# Shaping a minibinder around a tryptophan in an SCP2 domain

A tryptophan sits on one strand of this target, in a site that also includes helical phenylalanines and loops mixing greasy and charged side chains. The target is an SCP2 domain-containing protein from an unclassified Candidatus Melainabacteria organism, and the sequence shown may be just one domain of it. Every complex here is a computed model, and every binding outcome is a prediction drawn from those models rather than a measurement.

Target sequence: MDDSIKVDIEGNLYFEGQKLTHDKIIEFFKKLDFEKVDDKTYQLKWQNNNQTQRINIIPEDTIFIIKDVVKESNEIKLVINDETMEKLETSTLEFNGNIPYALIKRGRIKARFNRHAAFKLGEVMLGS

Starting binder, 87 residues: MEDYEEEFDEEEKELYEELVEELKQYGIDKKAFEKSLEENGFSEEDVRLLLRVLSKRFDGDLEPIAQAFIIILGGGGFDFEDFNFNQ

Predicted complex (target, then binder):
């Protein structure tokens, strides 16, 4: 646990209480593959010379944040804070109070909509 | 720019020196490494933090630590989504 990366409610990365601020460091960790290891802990993983390297990552809520929503033709696209974009699967949409969540990465992980993305989701869902 | 390890504690300095020695096996001497850090906007604290994150998990194994630094600093040459060295 002490050797884990922590993720705050906004998706910022921390190690030992210190915020990671350099964009290349952040990109490195956010682009790694991941797997769930228990109810609250995931591992980031990468392969190195036939060895798989792993580091624990523990989110306050979700590891990934949906930061924007864009409607393109017949699809709703999610912009994720790892600089990727994917289609919203509306059947996975759920709400905790006013905060929407969806499954991303082919259903492998839940992501929280930030305030802007939640507003854009409402516009797209209602304004059609 | 001053030496990156100037404000590191003794353990961190030793790990940094070992990292520098490992990087030489990839053809990267200390001057080239530190120039790349500076050109990429790394502060002493960025290097210290990254080194501490990686060393805690890798139990001091310098090879994966050096490779992570090379990937982060080199960019472009690797598929970020797969992050795989065994090609």

The starting binder lays its third helix across target Phe15, Ile25 and Phe29, and its fourth against target Phe28, near the tryptophan, Trp46. At each step, a script makes substitutions in the parent sequence, the best design so far.

## The binder's tail and the rim of the site

Q: What does F83Y do in the binder's tail?

A: It ranks about the same as the parent sequence. Phe83 rests against target Leu32 and Trp46, whereas the tyrosine finds no steady partner. That packing seems to contribute little.

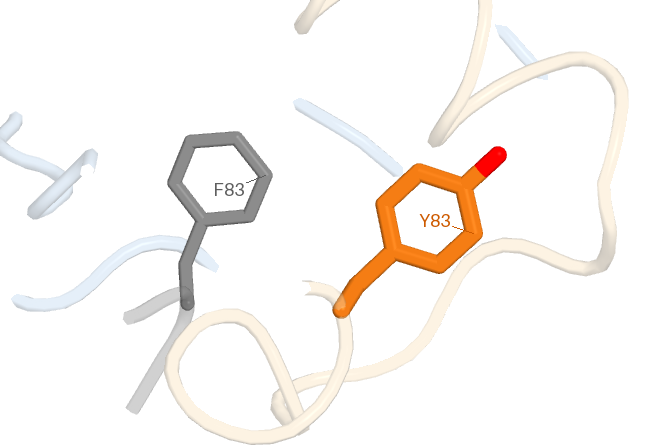
F83Y, with the old binder overlaid on the new pose, the old side chain gray and the new one orange; target residues, blue in close-ups, are too distant to appear. Each close-up shows one of several predicted models, with close polar atoms joined by dashes; the text goes by what most predictions agree on, which may be fewer bonds.

Q: How does R52P fare in helix 3?

A: It ranks far worse. Arg52 forms a salt bridge with target Glu16, and with proline the model cannot place the binder reliably. Proline removes the charge and lacks the backbone NH a helix needs, so it probably distorts this central binding helix.

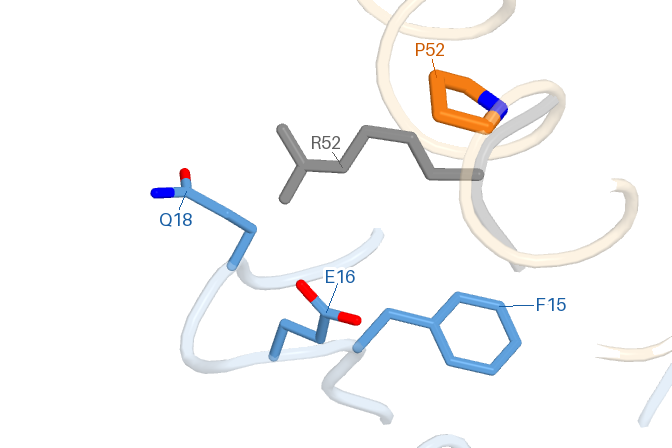
R52P beside target Phe15, Glu16 and Gln18.

Q: What about F42Y/L73E/F83N?

A: The combination ranks far lower, again without a trustworthy pose. In the parent sequence, Phe42 lies against target His22 and Ile25, Leu73 grazes target Lys24, and Phe83 meets target Leu32 and Trp46. A charge replacing Leu73 could upset the binder's own packing, but this step cannot separate the substitutions.

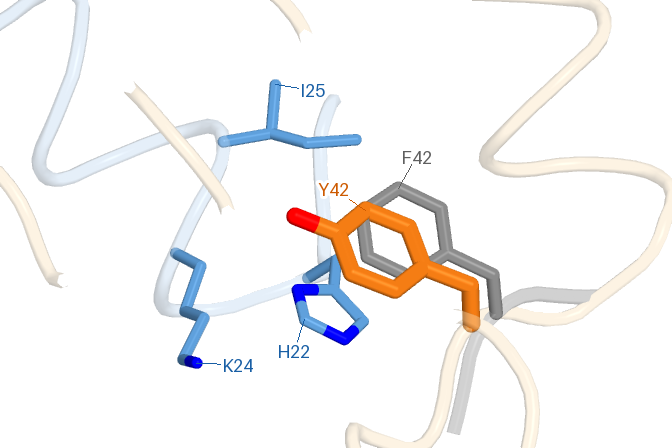
F42Y with target His22, Lys24 and Ile25.

Q: And F83N alone?

A: The ranking holds level. Like tyrosine, asparagine gives up the contacts with target Leu32 and Trp46. Position 83 appears tolerant, and F83N alone does not account for the previous result.

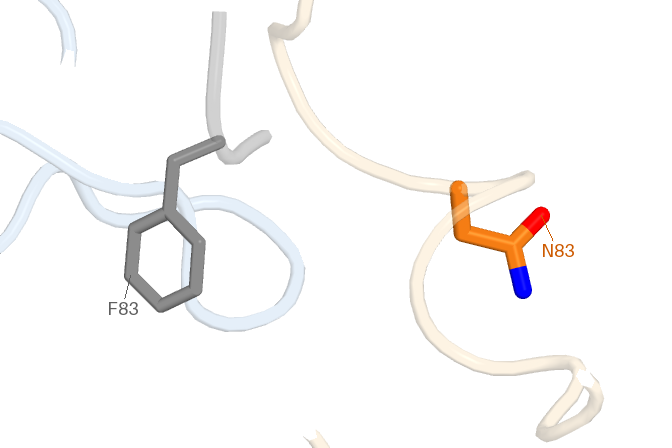
F83N, with the old binder overlaid on the new pose and no target residue near enough to draw.

Q: How does E45F/L50I/K56R play out along helix 3?

A: It is predicted to impair binding. Phe45 leans on target Gln18, which the glutamate only brushed, and Ile50 keeps the leucine's partners, target Ile25 and Phe29. Arg56 retains the salt bridge to target Glu16 but leaves Phe15 for the target's Met1 and Asp3. These contacts reveal no clear culprit.

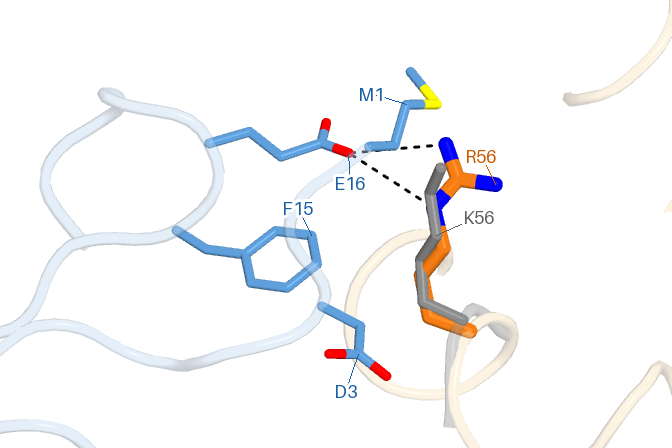
K56R among target Met1, Asp3, Phe15 and Glu16.

Q: What happens with E81D in the tail?

A: The ranking barely moves. Neither acid holds a steady contact with the target. Binder Phe83 slips off target Leu32, again at no apparent cost.

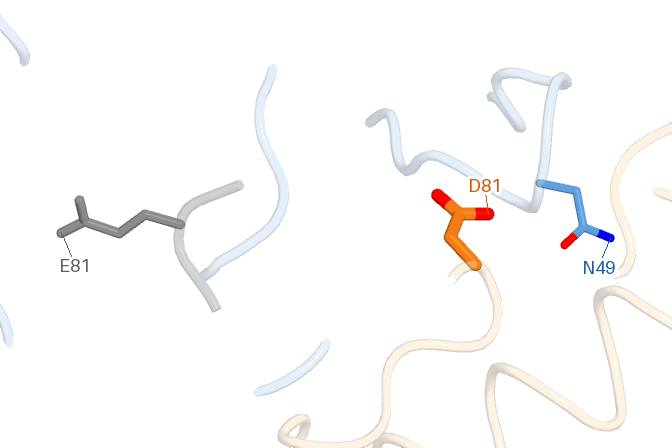
E81D near target Asn49, with the old binder overlaid on the new pose.

## The face around target Phe28 and Trp46

Q: Where does F42Y/F58M/E63R land?

A: It ranks worse. Tyr42 keeps the phenylalanine's packing on target His22 and Ile25, but neighboring binder Asn40 loses its hold on target Lys24. Met58 touches target Gln53 without reaching Trp46 as Phe58 does. Arg63 merely skims target Asn48 and Asn49, giving up the glutamate's hydrogen bond to Asn49. Any of these losses could contribute.

F42Y is compatible with a bound pose here, which casts more suspicion on L73E in the earlier combination without proving the case.

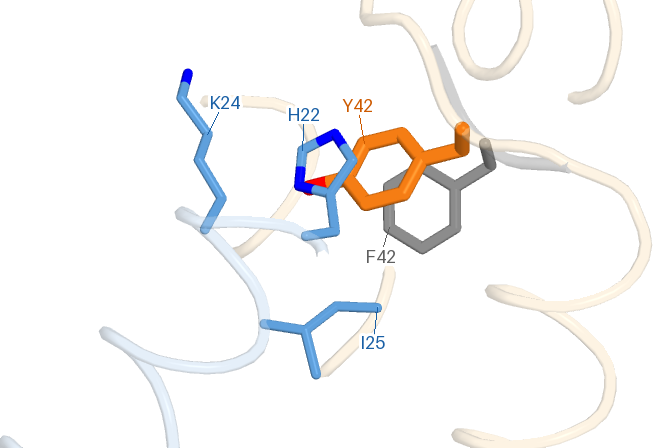
F42Y next to target His22, Lys24 and Ile25.

Q: What does I71E do on helix 4?

A: It ranks better and becomes the parent sequence. Ile71 packs against target Phe28, and the glutamate preserves that contact while adding a hydrogen bond to target Trp46. The likely appeal is that its carbon stem can lie on one ring while its carboxylate accepts a bond from the other's indole NH. Elsewhere, binder Arg57 settles against target Asp3, while Lys56 leaves target Phe15 and Phe83 leaves target Leu32.

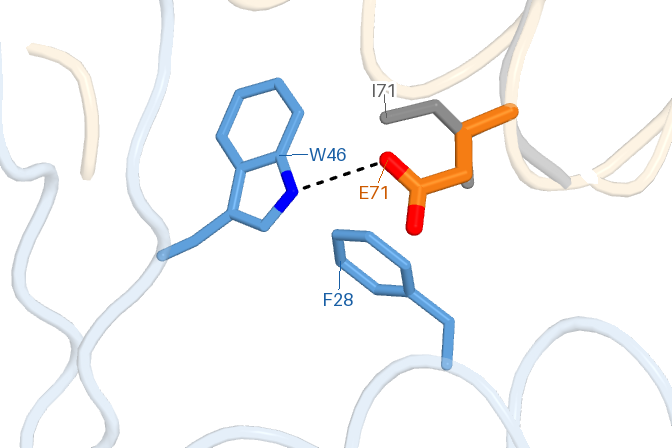
I71E with target Phe28 and Trp46.

Q: How about A68L, a turn earlier on that helix?

A: This one ranks lower. Ala68 sits against target Trp46, and leucine touches both Trp46 and Phe28, but the whole pose shifts. Binder Leu50 and Val53 come off target Phe29, and Arg57 loses its salt bridge with target Asp3. Despite some new contacts, the larger side chain seems to wedge the binder out of its seat.

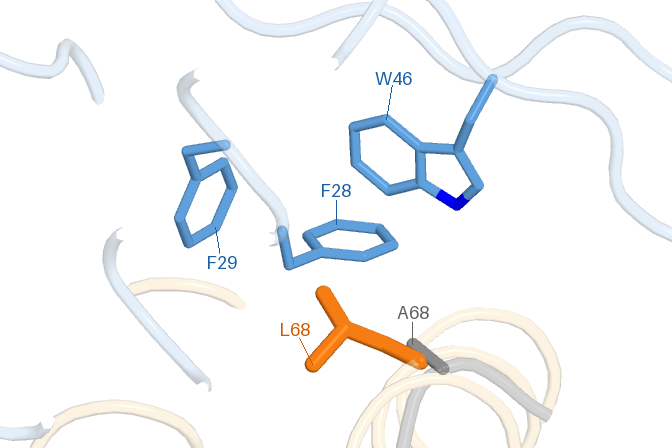
A68L against target Phe28, Phe29 and Trp46.

## The end of helix 3 and the target's strands

Q: What comes of F58L?

A: Predicted binding is essentially unchanged. Phe58 covers target Trp46, Gln53 and Ile55, while leucine reaches only Gln53. Binder Glu71 also loses its hydrogen bond to Trp46, although Arg52 gains one to target Gln18 and Lys56 returns to target Phe15. Gains may offset losses, and neither the ring nor the Glu71 bond looks indispensable.

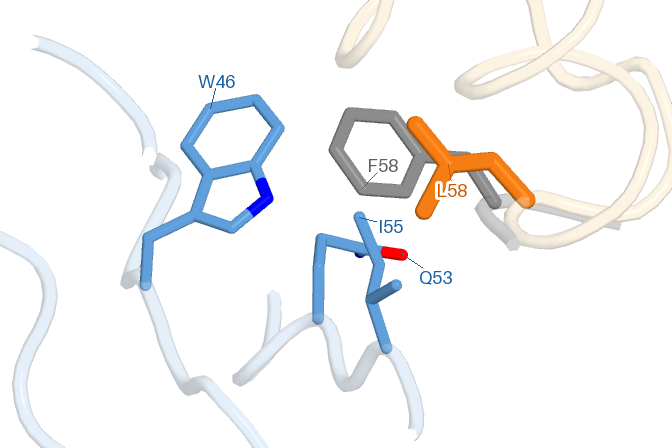
F58L facing target Trp46, Gln53 and Ile55.

Q: What does R57Y do next door?

A: It is predicted to improve binding and is carried forward. Arg57 pairs with target Asp3 through a salt bridge and a backbone hydrogen bond, and lies against target Ile55. Tyrosine gives up the charge pair but bonds to the backbone of target Asp3 and Ser4, with its ring on target Ile55 and Asn56. A broad, uncharged side chain may suit this surface better.

Nearby, binder Lys56 trades its salt bridge to target Glu16 for packing on Phe15, and Arg52 bonds to target Gln18.

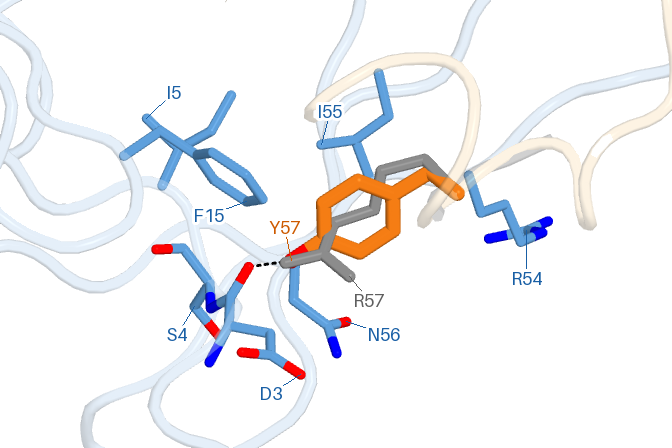
R57Y among target Asp3, Ser4, Ile55 and Asn56.

Q: What is the effect of F42S/K56I/Y57D?

A: The design ranks far worse. Ser42 hydrogen-bonds to target His22 but loses the ring's packing on His22 and Ile25. Ile56 keeps the lysine's contacts with target Asp3 and Phe15 and adds Ile55. Asp57 replaces the tyrosine's contacts with a bond to the backbone of target Arg54, and binder Phe58 comes away from target Trp46 and Gln53. Stripping out both aromatic rings is a plausible cause, though neither loss is tested alone.

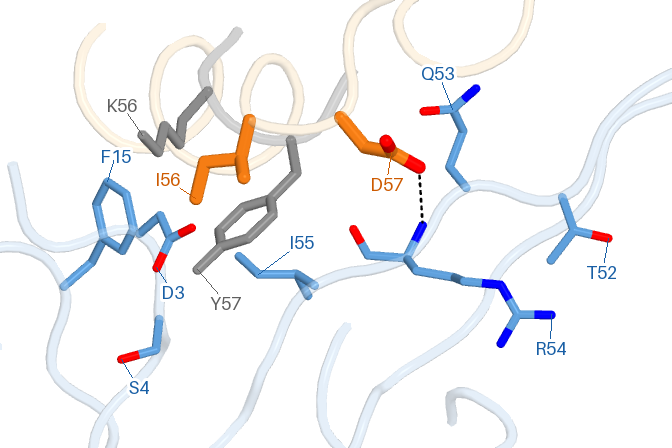
Y57D and K56I near target Asp3, Phe15, Arg54 and Ile55.

Q: How does Y57M/F58A/P64L compare?

A: It ranks higher and takes over as the parent sequence. Met57 abandons the tyrosine's backbone bonds and nestles among target Phe28, Phe29, Trp46, Gln53 and Ile55. Ala58 hardly reaches Gln53, vacating the surface that Phe58 covered. On helix 4, Leu64 extends the proline's contact with target Gln53 to Trp46 and Asn48. Binder Leu50 lets go of target Phe29, while Val53 picks up target Ile5.

Shrinking residue 58 may open the way for a flexible methionine to enter the aromatic cluster, but the credit belongs to the set.

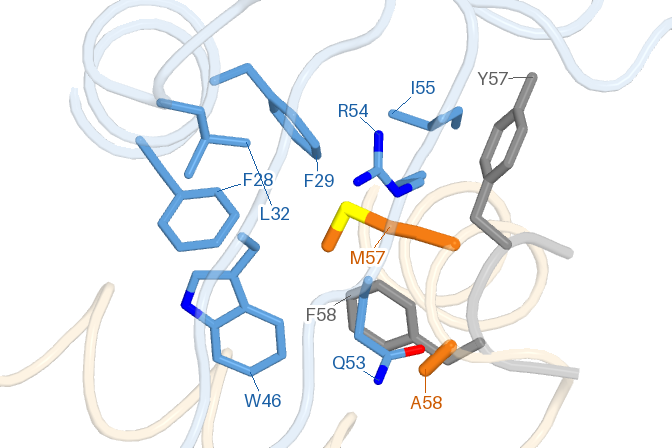
Y57M and F58A with target Phe28, Phe29, Trp46, Gln53 and Ile55.

## Flanking contacts and the binder's N-terminal end

Q: What does Q67E change on helix 4?

A: The ranking stays about where it was. Glutamine and glutamate both hydrogen-bond to target Asn48, so the added charge appears to matter little.

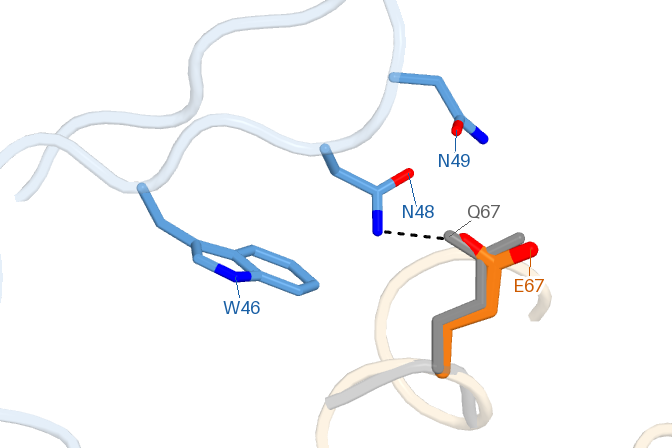
Q67E near target Trp46, Asn48 and Asn49.

Q: And V53A, in the middle of helix 3?

A: It ranks on a par with the parent sequence. Alanine keeps the valine's contacts with target Phe15 and Phe29 but misses Ile5. Binder Lys56 leaves Phe15, while Leu54 gains target Phe28 and Met57 gains target Arg54, so small adjustments may compensate.

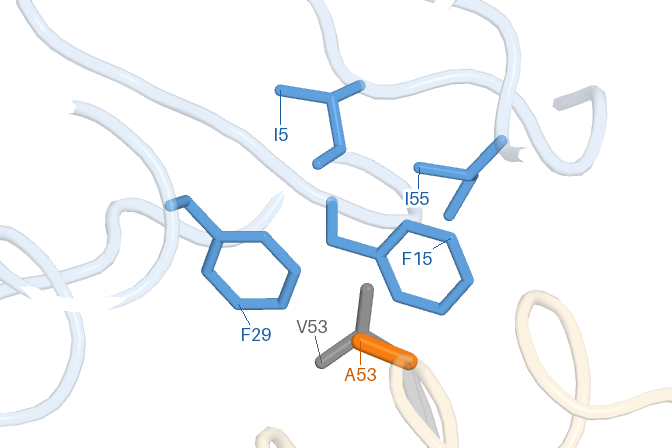
V53A with target Ile5, Phe15, Phe29 and Ile55.

Q: What does E11D do in helix 1?

A: It makes no real difference to the ranking. Neither side chain steadily touches the target, and a hydrogen bond that appears between binder Arg52 and target Gln18 brings no evident benefit.

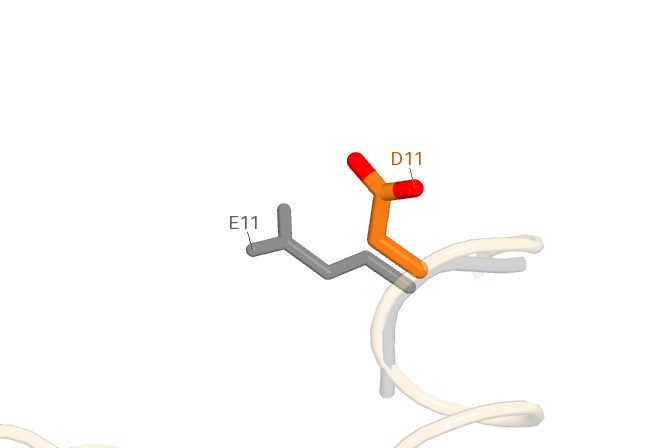
E11D, with no target residue close enough to draw.

Q: How does E7L fare in the nearby loop?

A: The two designs rank about equally. Neither glutamate nor leucine engages the target, which probably explains why losing the charge has so little effect.

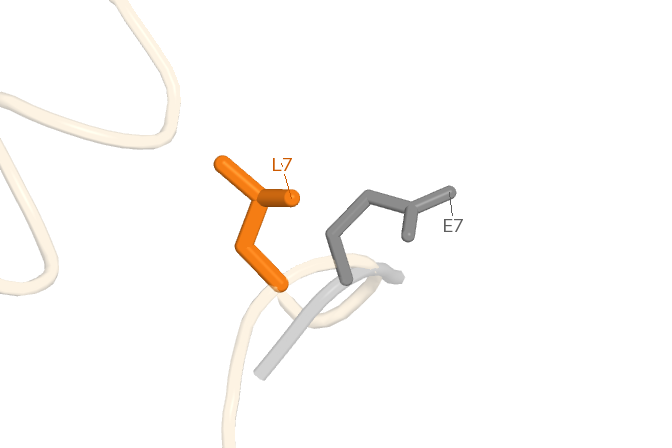
E7L, with no target residue within drawing range.

## What this target wants

The best design overall carries R57M/F58A/P64L/I71E, with position 57 passing through tyrosine on the way. It ranks far better than the start, and its interface is predicted with confidence.

Final sequence: MEDYEEEFDEEEKELYEELVEELKQYGIDKKAFEKSLEENGFSEEDVRLLLRVLSKMADGDLELIAQAFIEILGGGGFDFEDFNFNQ

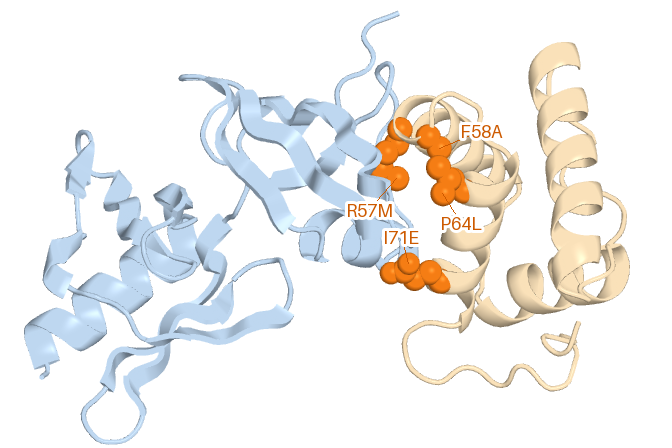
The final complex, with the target pale blue, the binder pale orange and the side chains that differ from the start as orange spheres.

The predictions favor nonpolar packing around target Phe28, Phe29 and Trp46. Binder Met57 reaches into that cluster, accompanied by a small Ala58 and by Leu64 against Trp46. Position 68 does better as alanine than leucine, and position 71 favors a glutamate that can lie on Phe28 and bond to Trp46, beside the packing of binder Ile72.

The rest of the modeled interface relies on binder Phe42 and Leu50 against target Ile25, and Leu49, Val53 and Lys56 against target Phe15, with alanine tolerated at 53. Polar partners line the edges: binder Asn40 with target His22, Arg52 with target Glu16, and glutamine or glutamate at 67 with target Asn48.

The predictions argue against proline at binder position 52 and extra bulk at 68. More tentatively, since they appear only in combinations, small polar residues at 42 or 57 and a charge at 73 are best avoided. The substitutions tried alone in the tail and near the N-terminus offer no predicted gain.